How can a small protein grip a site that combines greasy helix faces with a strand whose backbone needs hydrogen-bond partners? That is the problem posed by this target, an AB hydrolase-1 domain-containing protein from Cyanophyceae.

Target sequence: MNEVVVLKSQLTNHRVDLQDCTIFYQQSRLESSSIPILFLHGWGISTEPYTEVLKLLALYHTIIAPDLPSFGRSTYSELIPDYVSYSKFLLSFLEVLDLQQFHVVGHSFGGGIAITLSTFVR

Starting minibinder, 75 residues: MDDFERIIRKFLSGTQNFTLVREQENDDVSITVYRDGDGVVAFVRSHENPSFLTVVVFSSREELDAILAAFAKLQ

Computed backbone of the complex, before any changes:
Amino acid sequence: MNEVVVLKSQLTNHRVDLQDCTIFYQQSRLESSSIPILFLHGWGISTEPYTEVLKLLALYHTIIAPDLPSFGRSTYSELIPDYVSYSKFLLSFLEVLDLQQFHVVGHSFGGGIAITLSTFVR
Amino acid sequence: MDDFERIIRKFLSGTQNFTLVREQENDDVSITVYRDGDGVVAFVRSHENPSFLTVVVFSSREELDAILAAFAKLQ
Repeated sequence: MNEVVVLKSQLTNHRVDLQDCTIFYQQSRLESSSIPILFLHGWGISTEPYTEVLKLLALYHTIIAPDLPSFGRSTYSELIPDYVSYSKFLLSFLEVLDLQQFHVVGHSFGGGIAITLSTFVR
Repeated sequence: MDDFERIIRKFLSGTQNFTLVREQENDDVSITVYRDGDGVVAFVRSHENPSFLTVVVFSSREELDAILAAFAKLQ
């Protein structure tokens, strides 16, 4: 393994202000034409328990993994805790990051969001 | 978490023996559900953007069934 590959696959921490929230997200970058993955964690946690899965996915794709509003290192939000409300929030998040093409990987509650979000993506 | 990581590793390694459980679709998406051991995984394809693939992994059949029932009511 060379240093260039390790550095380009490393997850880094970021924050963005969106609506009344500050959203923490982890991001990796891969120098390839592969479509990025938006990763959505489950209820009651954050992206932290998924570190090994995120590192594995980052070998093949650019990864964007937010702590959802009201969870982890993101600030509290008054969003209704359902798939539609979180999916609409994530459309705004994707727009702010200028992410026009992406795959979604979701676990548990994040999976419900992923399915719902897929119906909104054009 | 062990099932989630295992299923992701299996998916990334290429074609594996997943057991088909269910196929369903609405006007917007097609959903294919597989089982692997005690875990289930659903693949979602957008009809508008067929080059996108949404991969959803759940820890139990009951959780996925509840999600799909809720999704069917959004139509």

Every structure and binding outcome here is a computed prediction, not a laboratory measurement.

At the start, the binder's fourth strand pairs with the target's backbone from H103 to S108. Its first helix lies against the target helix bearing V53 and L56, and its second helix reaches target Y83 and I115. Each mutant is made from, and compared with, the best design so far, called the reference.

Binder L53 and V56 sit on the fourth strand, the first against target H103 and the second against target G111 and I115. How does L53E/V56A change affinity? It is predicted to leave it about unchanged, so the starting design remains the reference. Both new residues keep those contacts, and E53 adds a backbone hydrogen bond to target V104, while binder D28 leaves target T119. The replacements could each be neutral, or they could cancel.

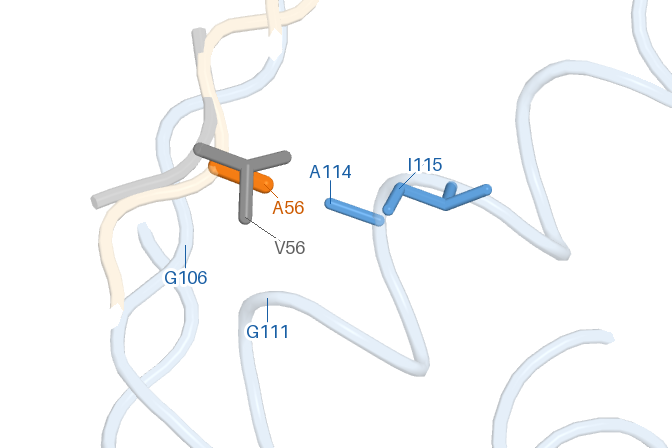
V56A beside target G106, G111, A114 and I115, with the old side chain gray, the new one orange and target residues blue. The close-ups each come from a single predicted structure, whose polar contacts are dashed; the description keeps to bonds found in a majority of the models.

L53Y/F58R changes the leucine beside target H103 and a fourth-strand phenylalanine that rests on target S108 and G111. Is this mutant an upgrade or a downgrade? A large predicted downgrade. No reliable bound arrangement emerges, so there are no new contacts to interpret. Burying arginine's charge where a ring lay may be costly, but the tyrosine could also contribute.

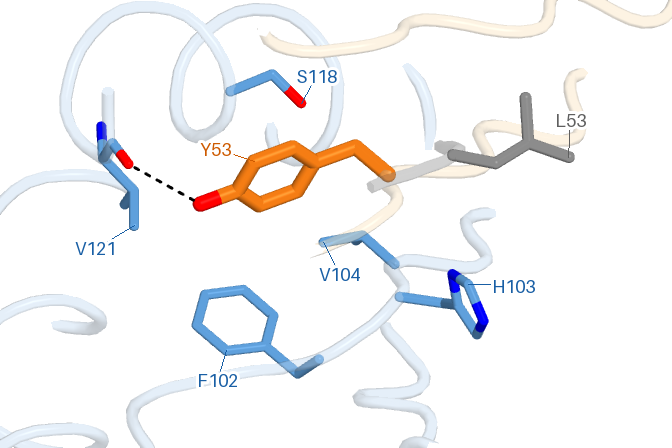
L53Y with target F102, H103, V104, S118 and V121.

Binder V44, on the third strand, only grazes target I115 and S118. Would ordering V44L give a better binder than the reference? No, a worse one is expected. Leucine settles against target I115, but binder D28 and V29 lose their contacts with target T119, and V29 also leaves target S118. The longer side chain may gain its contact by displacing its neighbors.

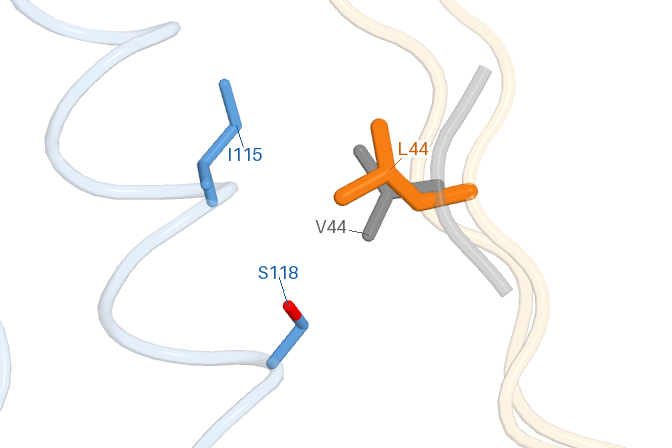
V44L with target I115 and S118.

Binder L12, in the first helix, touches target L56 and Y60, while V55, on the fourth strand, pairs with the backbone of target V104 and G106. Does L12P/V55L hurt binding? Yes, predicted binding suffers. L55 preserves the pairing, but P12 only brushes target Y60, and binder I8 shifts from target V53 to L56. Proline lacks the amide hydrogen that a helix uses, making it a plausible culprit, though its effect is not isolated.

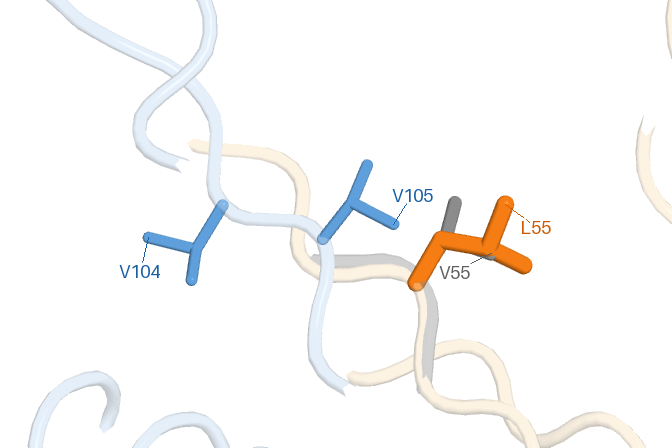
V55L with target V104 and V105.

At the binder's tip, M1 lies on target P49 and Y50, and loop residue S59 skims target H107. Is M1W/S59V predicted to strengthen or weaken binding? To weaken it. Both positions keep their partners, yet binder F58 comes away from target S108 and G111. A branched valine next door might disturb F58, or the bulky tryptophan might shift the fit.

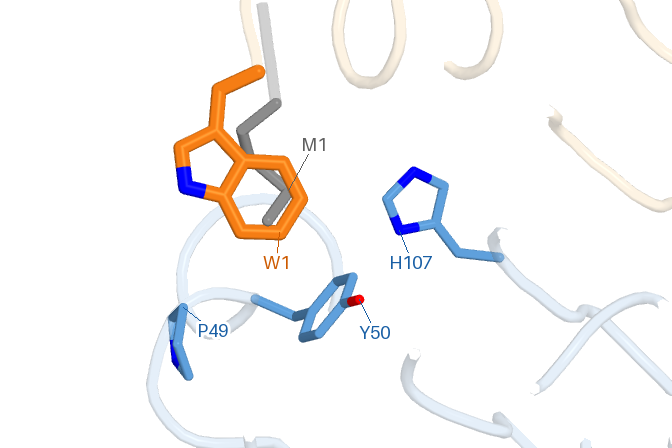
M1W with target P49, Y50 and H107.

Between them, binder V55 and V57 hydrogen-bond the fourth strand to the backbone of target V104, G106 and S108. Should V55W/V57T be a priority when choosing binders to make? No, computed binding falls. The pairing survives, W55 reaches target V105 and binder E48 forms a salt bridge with target R122, but binder I8 loses target L57. Tryptophan may crowd the first helix, or threonine may be too polar for its surroundings.

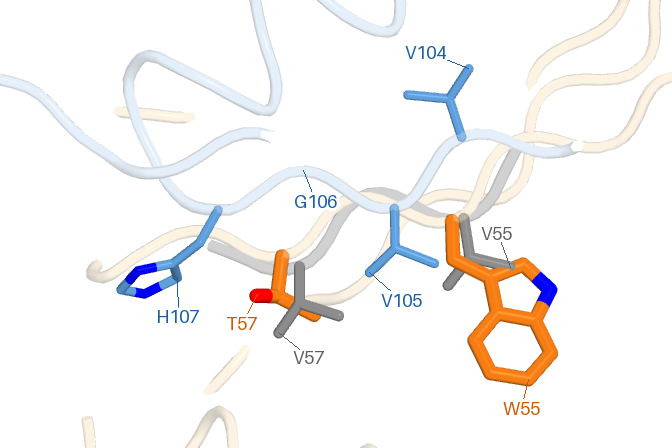
V55W/V57T with target V104, V105, G106 and H107.

V55Y/E63N alters the valine paired with target V104 and G106, along with a second-helix glutamate that hydrogen-bonds to target S108. How does it change affinity? It is predicted to lower it. Y55 keeps the pairing and adds contact with target V105, whereas the shorter N63 loses the hydrogen bond. Either that loss or excess bulk at binder position 55 could be responsible.

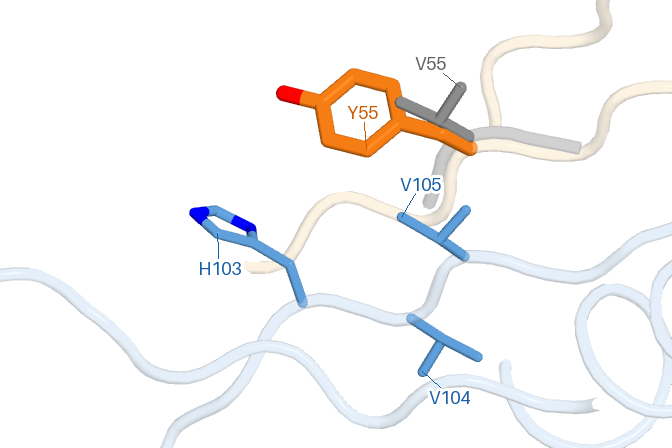
V55Y with target H103, V104 and V105.

Binder V56 faces target G111 and I115 from the fourth strand. Is V56A alone an upgrade or a downgrade? A predicted upgrade, and this mutant becomes the reference. Alanine keeps both contacts, and binder V44 now rests on target S118. A smaller side chain may let the sheet sit closer to the target helix. In hindsight, L53E seems to have offset this benefit.

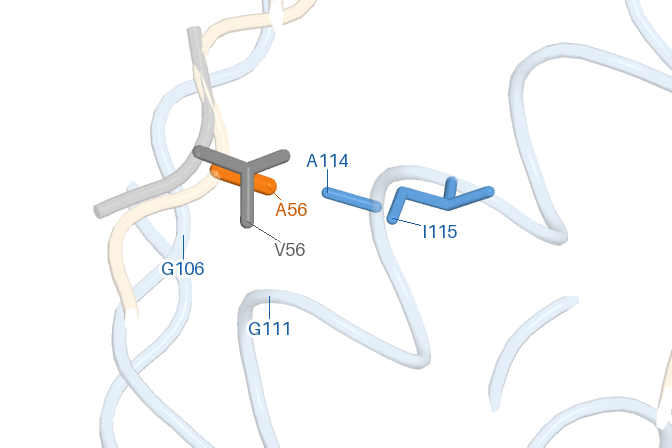
V56A with target G106, G111, A114 and I115.

In this reference, binder loop residue F52 touches target F102, V104, S118 and V121, and I67, in the second helix, touches target Y83 and G112. Would ordering F52M/I67A give a better binder? Yes, by prediction, and both replacements are carried forward. M52 retains target F102 and V121, A67 retains target Y83, and binder A70 joins it there, while binder V44 leaves target S118. The contacts alone do not explain the gain, though relief of crowding at either position might.

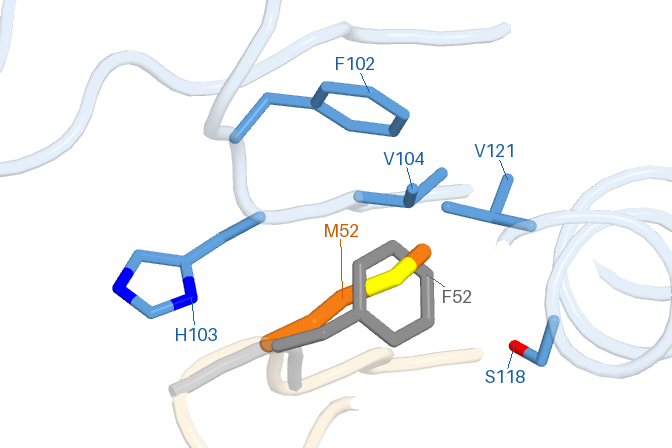
F52M with target F102, H103, V104, S118 and V121.

Binder L12 now nestles among target L56, L57 and Y60, and binder E63 still hydrogen-bonds to target S108. Does L12D/E63P hurt binding? Yes, modelled binding weakens. Neither new residue holds a lasting contact with the target. Aspartate is a poor match for an oily patch, and proline cannot supply glutamate's hydrogen bond, so both may contribute.

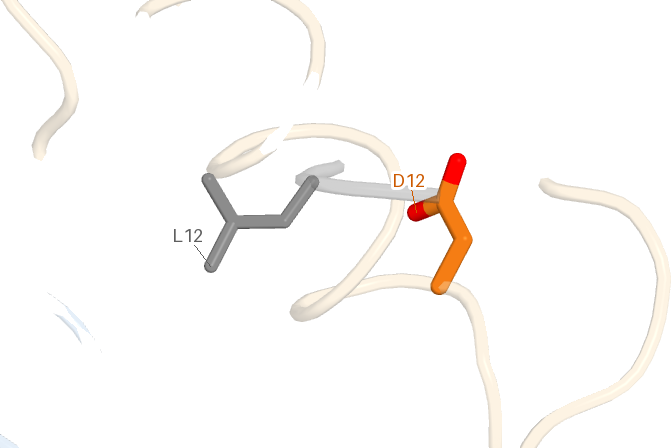
L12D, with the old binder laid onto the new pose and no target residue near enough to draw.

Binder V57 pairs with target G106 and S108 and leans on target H107, while L74, in the second helix, meets target V84 and T116. Is V57W/L74Q predicted to strengthen or weaken binding? To weaken it. W57 adds contact with target V105, Q74 trades its packing for a hydrogen bond to target T119, and binder E5 leaves target V53. The large ring may nudge the first helix, or the polar bond may not repay the lost packing.

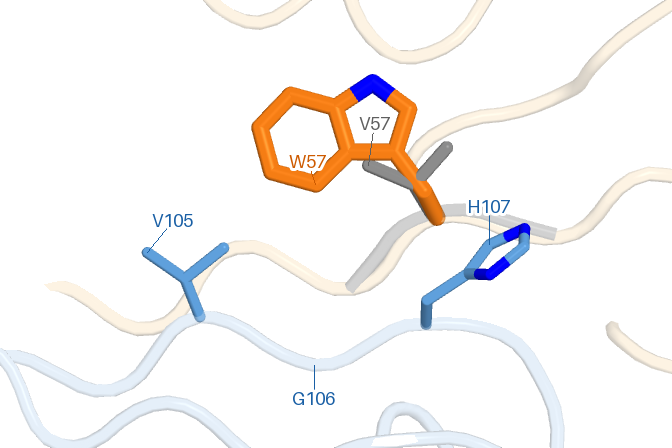
V57W with target V105, G106 and H107.

Binder E5, in the first helix, touches target V53. On the fourth strand, T54 contacts target V104 and A114 and hydrogen-bonds to target S118. Does E5K/T54I deserve priority? Yes, predicted binding rises, and this mutant becomes the reference. K5 forms a salt bridge with target E52, and I54 gives up the hydrogen bond but fits against target V104, A114, I115 and S118. Binder V55 and L68 gain target V105 and I115, respectively, while binder F71 leaves target T119. Better charge matching and fuller hydrophobic burial are both plausible causes.

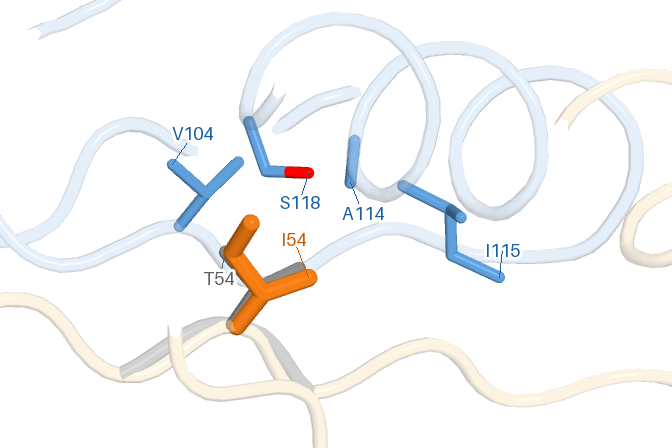
T54I with target V104, A114, I115 and S118.

Binder T15, in a loop, and N26, on the first strand, have no regular partner on the target. How does T15E/N26T change affinity? It is expected to stay about the same, and the reference stands. Neither new side chain engages the target, which likely explains the result. A new hydrogen bond from binder Q75 to target T119 brings no evident benefit.

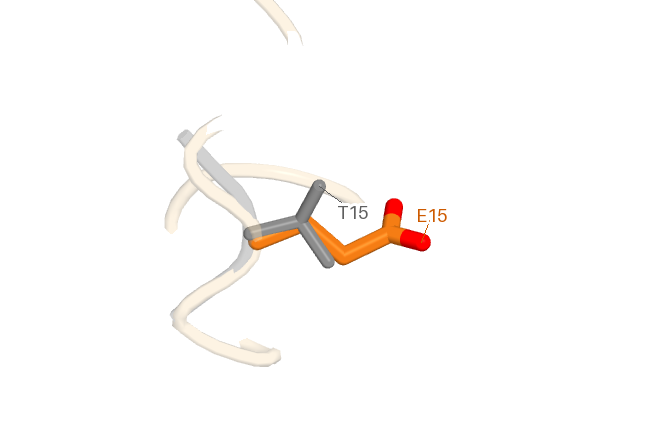
T15E, with no target residue near enough to draw.

Binder F4, in the first helix, is surrounded by target F39, Y50, V53, V105 and H107. Is F4H an upgrade or a downgrade? A computed downgrade. Histidine holds only target Y50 and H107, while binder M1 loses target Y50 and binder F58 loses target G112. This lone replacement suggests that the pocket prefers a larger, less polar ring.

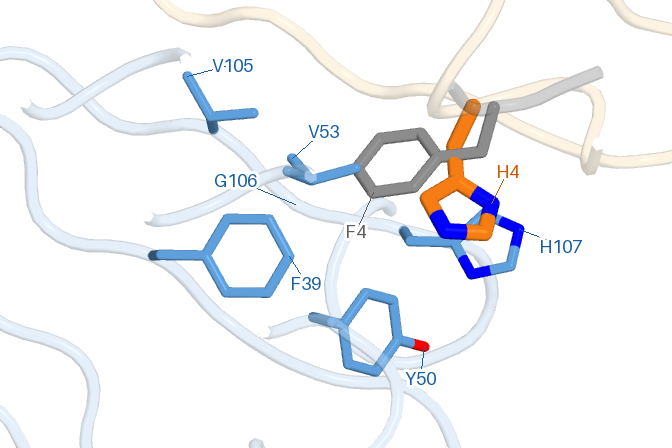
F4H with target F39, Y50, V53, V105, G106 and H107.

Binder D36, on the second strand, makes no persistent contact with the target. Would ordering D36E give a better binder? No, an equivalent one is predicted, and the replacement is not kept. Glutamate also finds no partner, so lengthening the side chain at the same charge presumably matters little.

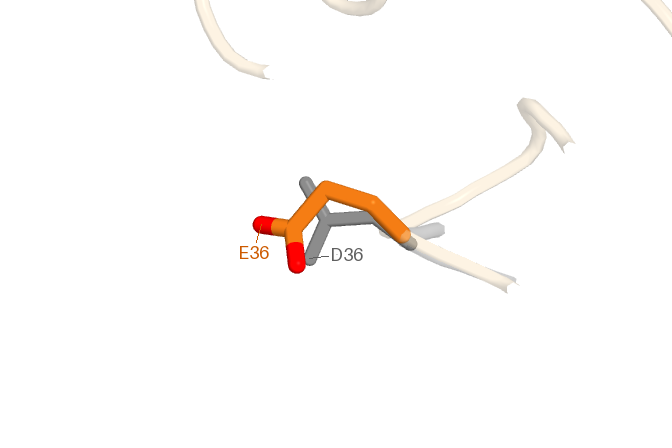
D36E, with no target residue close enough to show.

Binder R9, in the first helix, forms a salt bridge with target E52 and lies along target L56. Binder V57 pairs with target G106 and S108 and touches target H107. Does R9Y/V57R hurt binding? Yes, predicted binding falls steeply. Y9 keeps target L56 without the salt bridge, and R57 keeps only the backbone pairing. Binder I8, L12 and V55 also lose target V53, L56 and V105, respectively. The missing charge pair, a long charged side chain in a snug site, or both may loosen the interface.

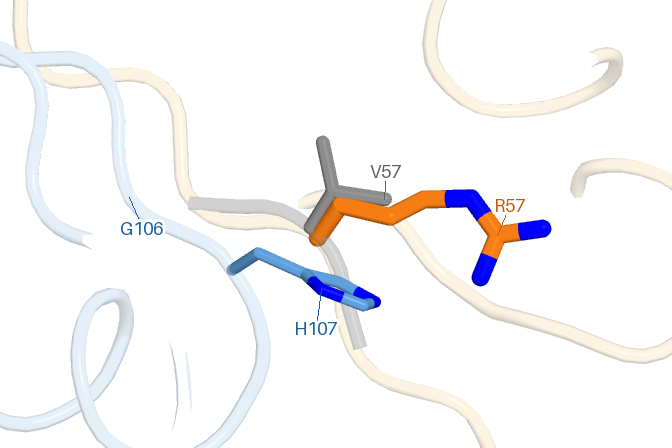
V57R with target G106 and H107.

Binder loop residue D28, which began against target T119, has no stable target contact in the reference. Is D28K predicted to strengthen or weaken binding? Neither, and the reference is retained. Lysine also stays unengaged, so the reversed charge probably faces solvent.

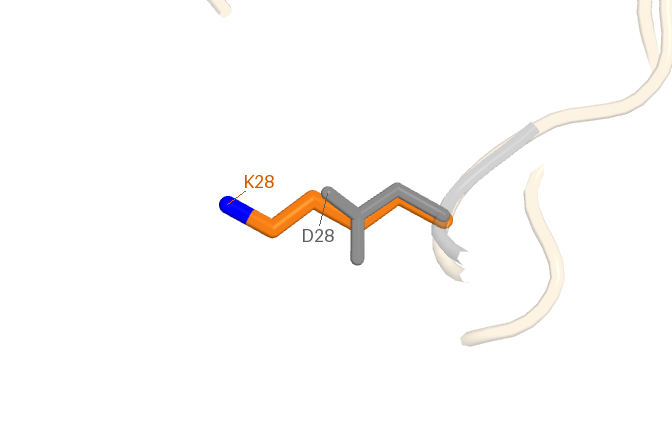
D28K, with no target residue near enough to draw.

Binder S59, in the loop after the fourth strand, lightly touches target H107 and S108. Should S59D be a priority? There is no particular reason, since predicted binding is essentially unchanged, and it is not adopted. Aspartate gains a hydrogen bond to target H107, but the cost of stripping water from its charge may cancel the benefit.

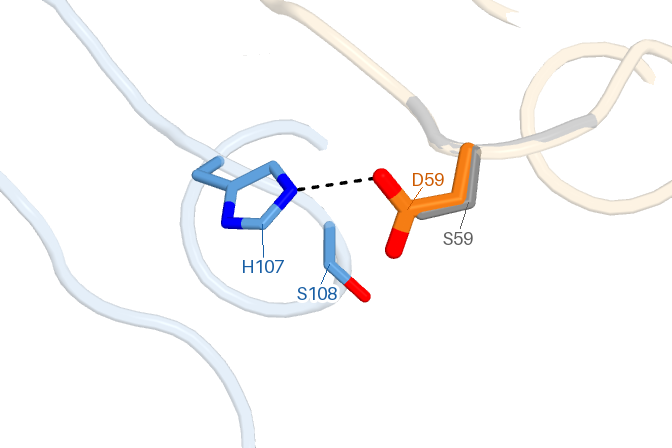
S59D with target H107 and S108.

The best design overall carries E5K/F52M/T54I/V56A/I67A. It is predicted to bind far better than the start, with a confidently modelled interface.

Final sequence: MDDFKRIIRKFLSGTQNFTLVREQENDDVSITVYRDGDGVVAFVRSHENPSMLIVAVFSSREELDAALAAFAKLQ

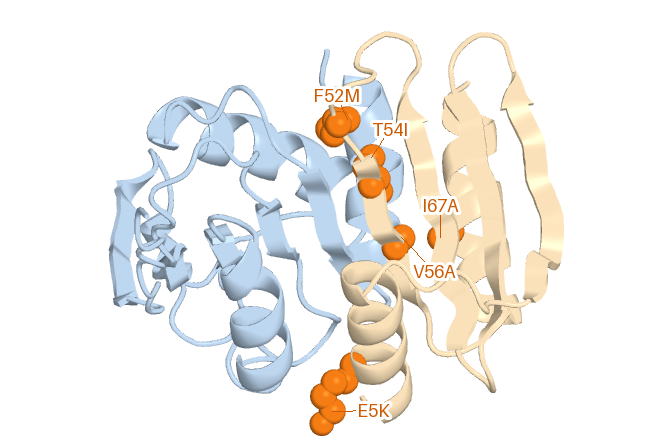
The whole final complex, with the target pale blue, the binder pale orange and side chains that differ from the start as orange spheres.

What, then, does this target want from a binder? The predictions favor a strand, binder positions 53 to 57, paired with the backbone of target H103 to S108 and carrying compact nonpolar side chains. Alanine at binder position 56 is the only gain traced to a single replacement. Valines suit binder positions 55 and 57, since every mutant changing either fares worse, although each also carries a second replacement.

Around that strand, the predictions favor binder F4 in the pocket by target F39 and Y50, binder L12 on the patch around target Y60, binder F58 over target G111, and binder L74 against target V84. The favored polar contacts join binder K5 and R9 to target E52, and binder E63 to target S108. Binder I54 against the target helix arrives together with K5, and the slimmer M52 with A67, so these are supported only as pairs.

Changes at binder positions away from the interface, such as 15, 26, 28 and 36, offer little predicted benefit. The mutants suggest avoiding proline in the contacting helices, polar or charged groups in place of well-packed hydrophobic ones, and extra bulk at binder positions 44, 55 and 57, even where it adds a contact.